Interviewer: What surface does this minibinder cover on Immunity protein 35 from Thermomonosporaceae?

The target is: MMRWADITGGAMGTQASTMQVELEERRARLLRLRYELRRLGLRVRVRKPRNGRWCLRIRHNGWSETVLCAGADGVYAYVTAHGRLLGTTAEPRYVAQLLLWMVERRRR

The starting binder is: MSLEEKAKKFLDEAEKEFKNADPDTLKKLRKAKPIGIDEDEDDTAFLFEIDDIEIFAVPDLNPGSFKVLYVEKR

Designer: Its strands lie across a target helix, where Ala28, Leu31 and Tyr35 form a nonpolar patch among Arg27, Arg32, Arg34 and Arg38, with Glu24 and Glu25 toward one end. All structures and outcomes here are computed, not measured.

Interviewer: What happens with the binder edits Leu47Lys and Pro63Asp?

Designer: Leu47, on strand 2, rests against target Tyr35, while loop residue Pro63 has no steady partner. The mutant is predicted to be severely damaging, with no reliable pose. Lysine may suit the arginine-rich surroundings poorly, though neither edit is isolated.

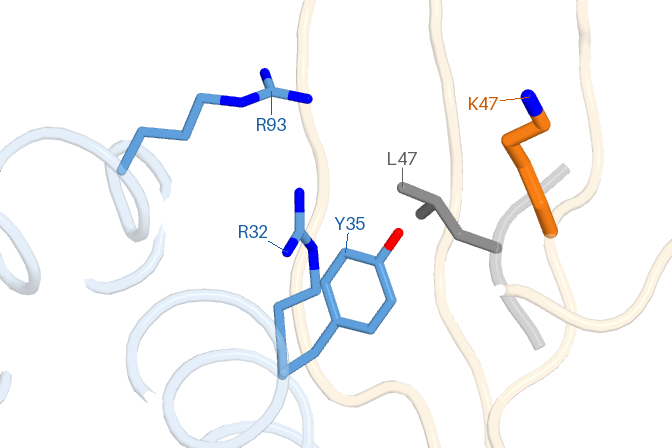
Leu47Lys is overlaid on the earlier pose near target Arg32, Tyr35 and Arg93, with the old side chain gray, the new orange and target residues blue. Dashes in these pictures mark polar contacts in a single prediction; the description keeps to bonds found in a majority of the models.

Interviewer: And Leu61Asp with Pro63Glu?

Designer: Loop residue Leu61 touches target Glu24, Arg27 and Trp54. Computed binding goes down sharply. No convincing pose emerges, perhaps because target Glu24 repels the added acids.

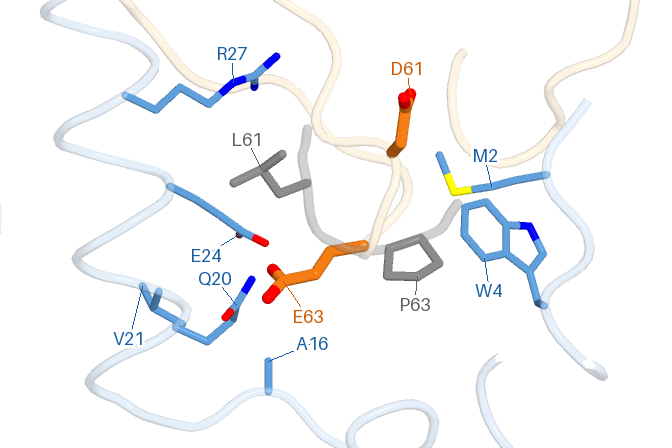
Leu61Asp and Pro63Glu are overlaid on the earlier pose near target Gln20, Glu24 and Arg27.

Interviewer: What about Leu61Gln with Pro63Ile?

Designer: Replacing the same loop residues this way is predicted to be neutral, so the start remains the running best. Neither new residue makes steady contact. The binder shifts and its Leu47 gains target Arg32, possibly offsetting the lost loop contacts.

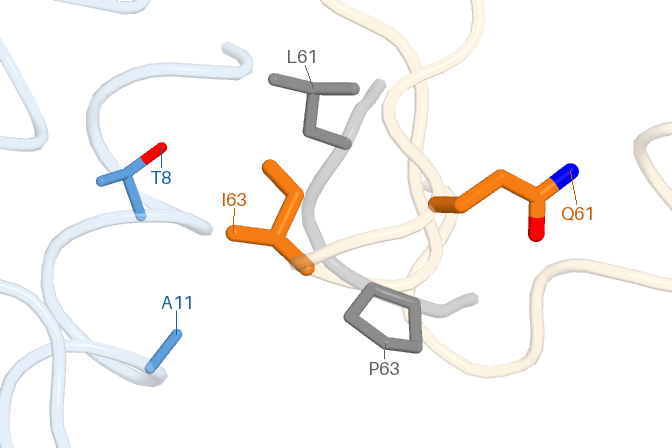
Leu61Gln and Pro63Ile appear near target Thr8 and Ala11, with the old binder overlaid on the new pose.

Interviewer: And Leu61Lys with Leu69Tyr?

Designer: Alongside that loop leucine, this replaces Leu69 on strand 4, which touches target Ala28 and Arg29. The mutant is less likely to bind, by the model. Tyr69 keeps those partners, but Lys61 finds none and neighboring packing thins. Either edit could be responsible.

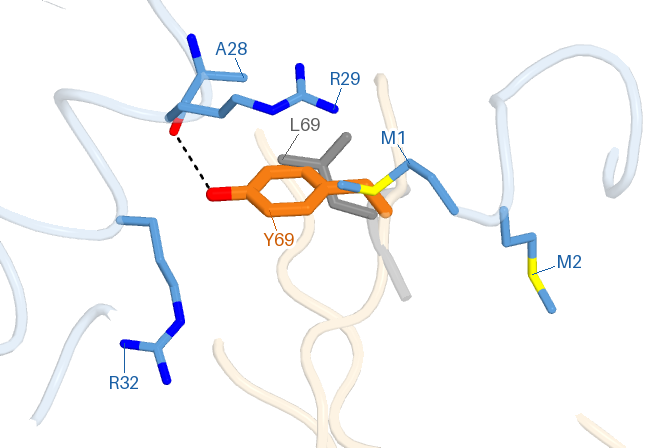
Leu69Tyr appears near target Ala28, Arg29 and Arg32, with the old binder overlaid on the new pose.

Interviewer: How about Pro63Glu with Ser65Phe?

Designer: Neither Pro63 nor Ser65, on strand 4, has a steady partner. The pair is predicted to be advantageous and joins the running best. Phe65 lies against target Glu24, Glu63 grazes target Gln20, and in the shifted pose binder Asp60 forms a salt bridge with target Arg27. These gains seemingly outweigh packing lost at binder Val58 and Leu61.

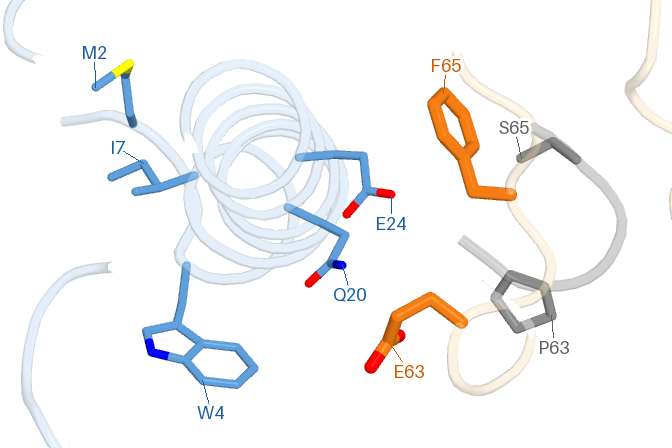
Pro63Glu and Ser65Phe are shown with target Trp4, Gln20 and Glu24.

Interviewer: And Ala45Ser with Val71Glu?

Designer: Ala45, on strand 2, lacks steady contact, and Val71, on strand 4, skims target Ala90 and Pro92. Computed binding goes up, and both edits carry forward. Ser45 brushes target Leu31, while Glu71 sits against target Pro92 and pairs with Arg32. That salt bridge plausibly helps, although the edits are not separated.

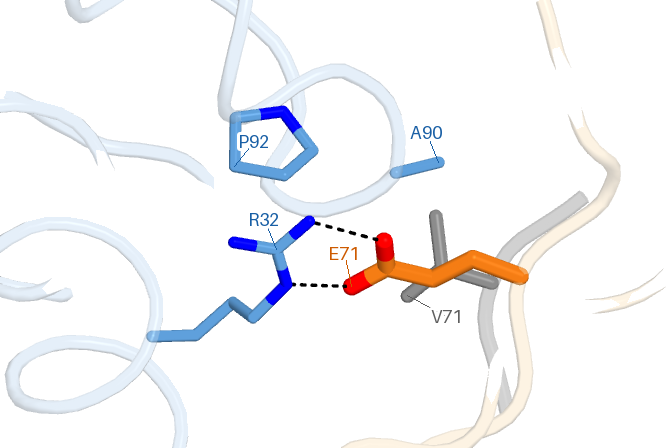
Val71Glu is shown with target Arg32, Ala90 and Pro92.

Interviewer: What do Leu47Trp and Glu54Lys do?

Designer: Leu47 now touches target Arg32 and Tyr35, and Glu54, on strand 3, pairs with target Arg93. The mutant is predicted to be strongly deleterious and has no dependable pose. Lysine would face a like charge, and tryptophan may be too bulky.

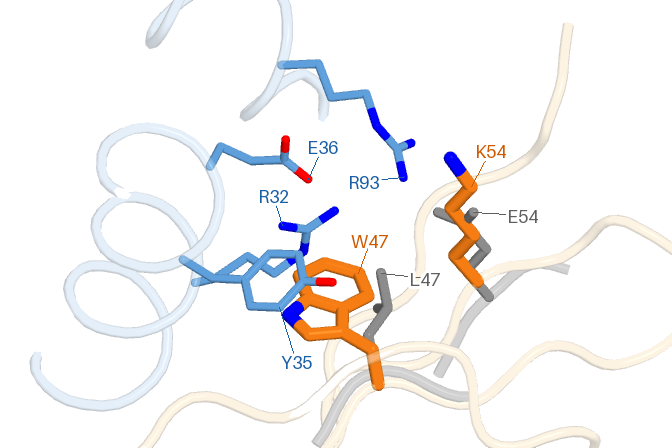
Leu47Trp and Glu54Lys are overlaid on the earlier pose near target Arg32, Tyr35 and Arg93.

Interviewer: And Phe56Ser with Leu69Tyr?

Designer: Phe56, on strand 3, covers target Leu31, Arg32 and Tyr35, while Leu69 meets target Ala28 and Arg29. The edits are predicted to weaken binding greatly, leaving the pose uncertain. Serine probably cannot fill the space the ring occupied, and tyrosine may add crowding.

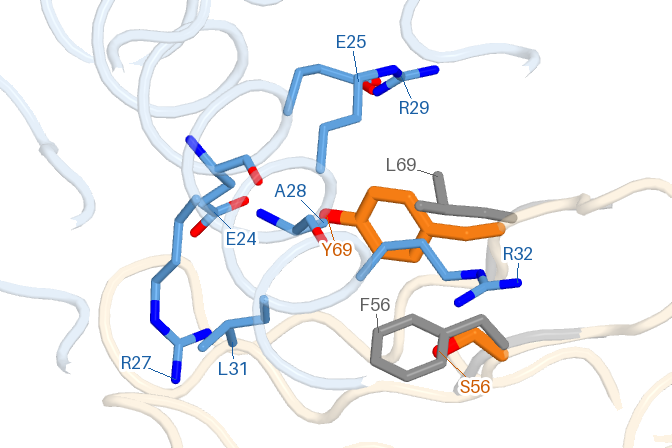
Phe56Ser and Leu69Tyr are overlaid on the earlier pose near target Ala28, Arg29, Leu31 and Arg32.

Interviewer: What about Asp43Met with Phe56Gln?

Designer: Besides that central ring, this replaces loop residue Asp43, which pairs with target Arg27 and Arg34. By the model, the mutant is far less likely to bind. It finds no reliable placement, plausibly from losing both charge pairing and nonpolar packing.

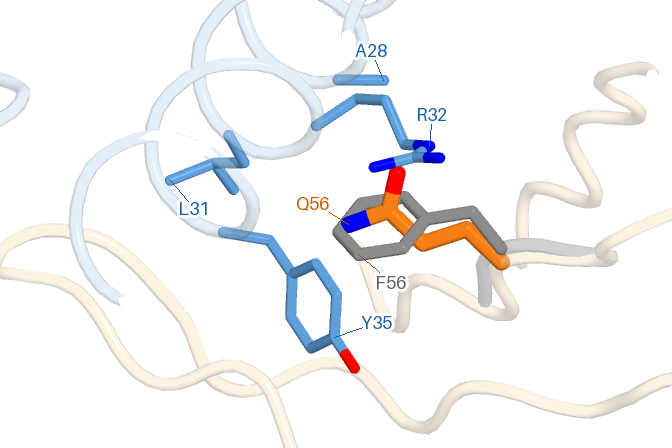
Phe56Gln is overlaid on the earlier pose near target Leu31, Arg32 and Tyr35.

Interviewer: And Ile35Leu with Lys67Thr?

Designer: Binder Ile35, on strand 1, grazes target Tyr35, and Lys67, on strand 4, forms a salt bridge with target Glu25. The mutant is predicted to be beneficial and becomes the running best. Leu35 still only grazes, while Thr67 trades the bridge for contact with target Ala28. Binder Asp60 and Phe65 gain packing against target Arg27 and Gln20 respectively, suggesting a closer fit.

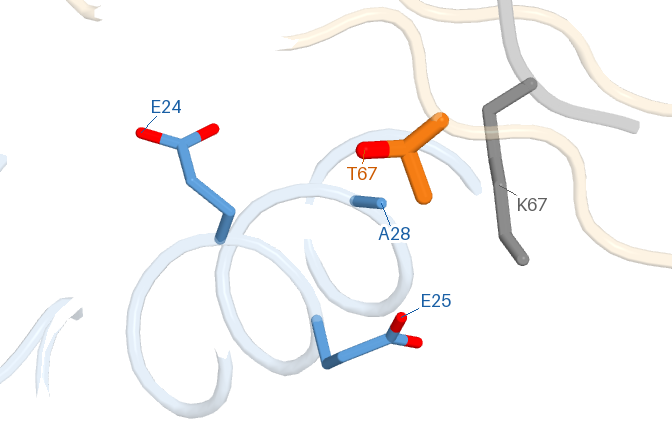
Lys67Thr is shown with target Glu24, Glu25 and Ala28.

Interviewer: How do Leu47Trp and Phe56Gln fare together?

Designer: Both old residues lie against target Arg32 and Tyr35, and Phe56 also meets target Leu31. Computed binding goes down steeply, with no trustworthy pose. Enlarging one side chain and making its neighbor polar probably disrupts the central packing.

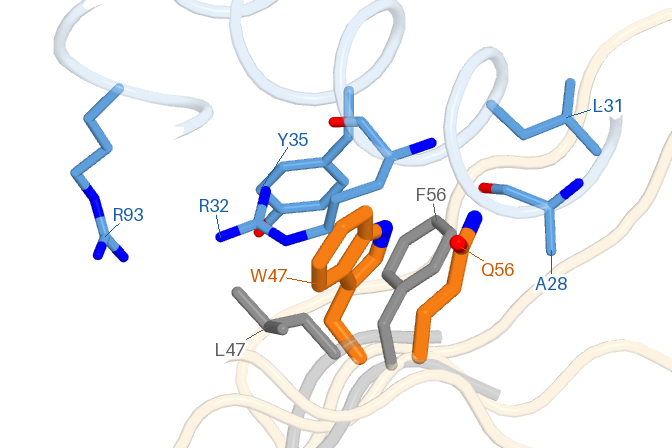
Leu47Trp and Phe56Gln are overlaid on the earlier pose near target Leu31, Arg32 and Tyr35.

Interviewer: And Asp40Trp with Leu69Tyr?

Designer: Loop residue Asp40 pairs with target Arg34 and Arg38, and Leu69 still meets target Ala28 and Arg29. This is predicted to be highly damaging, and the pose is unresolved. Tryptophan cannot make those salt bridges, but Tyr69 may share the blame.

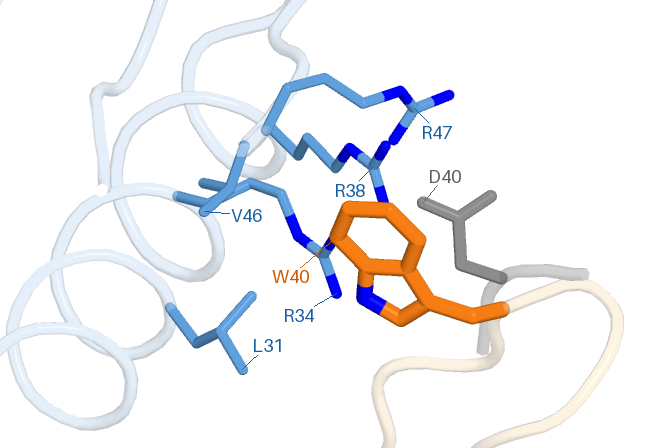
Asp40Trp is overlaid on the earlier pose near target Leu31, Arg34 and Arg38.

Interviewer: What about Glu39Asp with Gly64Glu?

Designer: Glu39, on strand 1, brushes target Arg38, and Gly64, on strand 4, has no steady partner. The pair is predicted to weaken binding. Neither new residue makes steady contact, yet the binder shifts, parting Asp60 from target Arg27 and Phe65 from target Gln20. The contacts do not explain that shift.

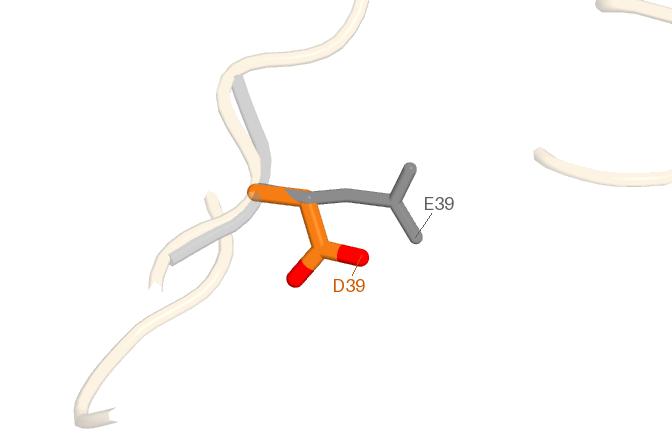
Glu39Asp is shown with no target residue near enough to draw.

Interviewer: And Val58Leu with Phe65Ser?

Designer: Val58, on strand 3, touches target Ala28, and Phe65 covers target Gln20 and Glu24. The mutant is much less likely to bind, by the model. Leu58 adds target Leu31, but Ser65 merely skims target Trp4, and binder Asp60 and Thr67 lose packing as the pose moves. The missing ring or the extra bulk at 58 may unseat this end.

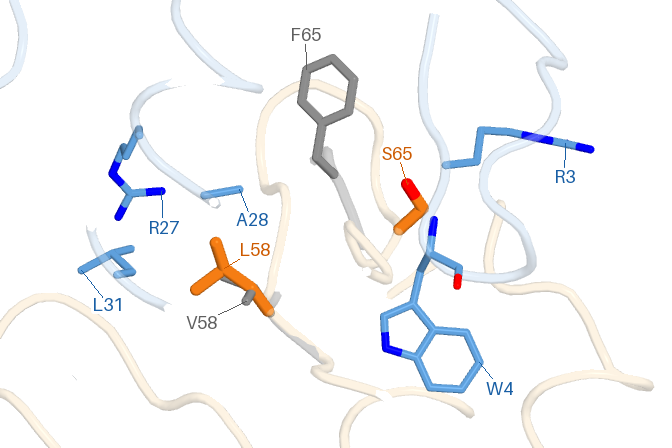
Val58Leu and Phe65Ser appear near target Trp4, Ala28 and Leu31, with the old binder overlaid on the new pose.

Interviewer: How about Val58Lys with Asp60Tyr?

Designer: Val58 meets target Ala28, while Asp60, on the same strand, lies against target Glu24 and pairs with Arg27. The edits are predicted to be severely deleterious. Lys58 touches target Ala28 and Leu31 but approaches the like-charged Arg27, and Tyr60 keeps only target Glu24. An attraction has probably become a repulsion.

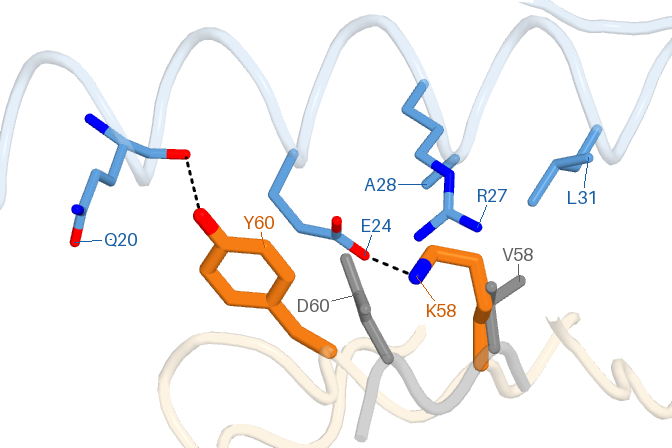
Val58Lys and Asp60Tyr are shown with target Glu24, Arg27, Ala28 and Leu31.

Interviewer: And Phe56Ile with Thr67His?

Designer: Phe56 spans target Leu31, Arg32 and Tyr35, and Thr67 touches target Ala28. Computed binding goes far down, without a credible pose. Isoleucine is nonpolar but may lack the ring's reach, and histidine may crowd the helix.

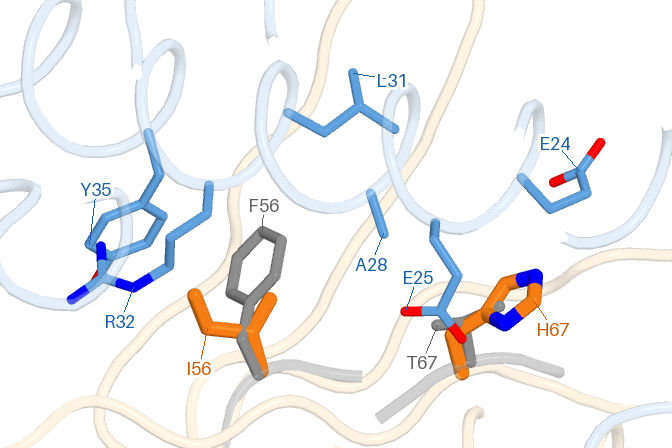
Phe56Ile and Thr67His are overlaid on the earlier pose near target Ala28, Leu31, Arg32 and Tyr35.

Interviewer: Which design is best overall?

Designer: The one carrying Ile35Leu, Ala45Ser, Pro63Glu, Ser65Phe, Lys67Thr and Val71Glu. By the model, it is far more likely to bind than the start, and its interface is confidently predicted.

Its sequence is: MSLEEKAKKFLDEAEKEFKNADPDTLKKLRKAKPLGIDEDEDDTSFLFEIDDIEIFAVPDLNEGFFTVLYEEKR

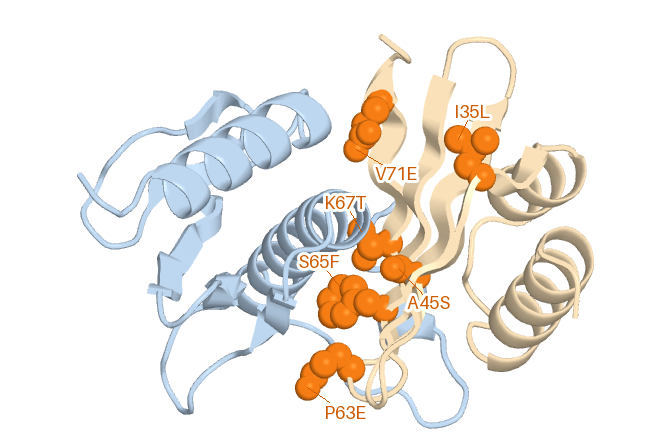
The final complex shows the target in pale blue, the binder in pale orange and side chains that differ from the start as orange spheres.

Interviewer: So what does this target want from a binder?

Designer: The predictions favor a nonpolar center, with aromatic Phe56 and medium-sized Leu47 over target Arg32 and Tyr35. Around it they favor acids facing arginines: binder Asp38, Asp40 and Asp43 toward target Arg34 and Arg38, binder Glu54 and Glu71 toward target Arg32 and Arg93, and binder Asp60 toward target Arg27. Compact Val58 and Thr67, with aliphatic Leu69, suit target Ala28, while the ring of Phe65 covers target Gln20 and Glu24.

Because the edits come in pairs, individual roles remain inferences. Still, the predictions argue against losing either ring, removing the paired acids, placing lysine near the target's arginines, or putting bulky aromatics at binder positions 47 and 69.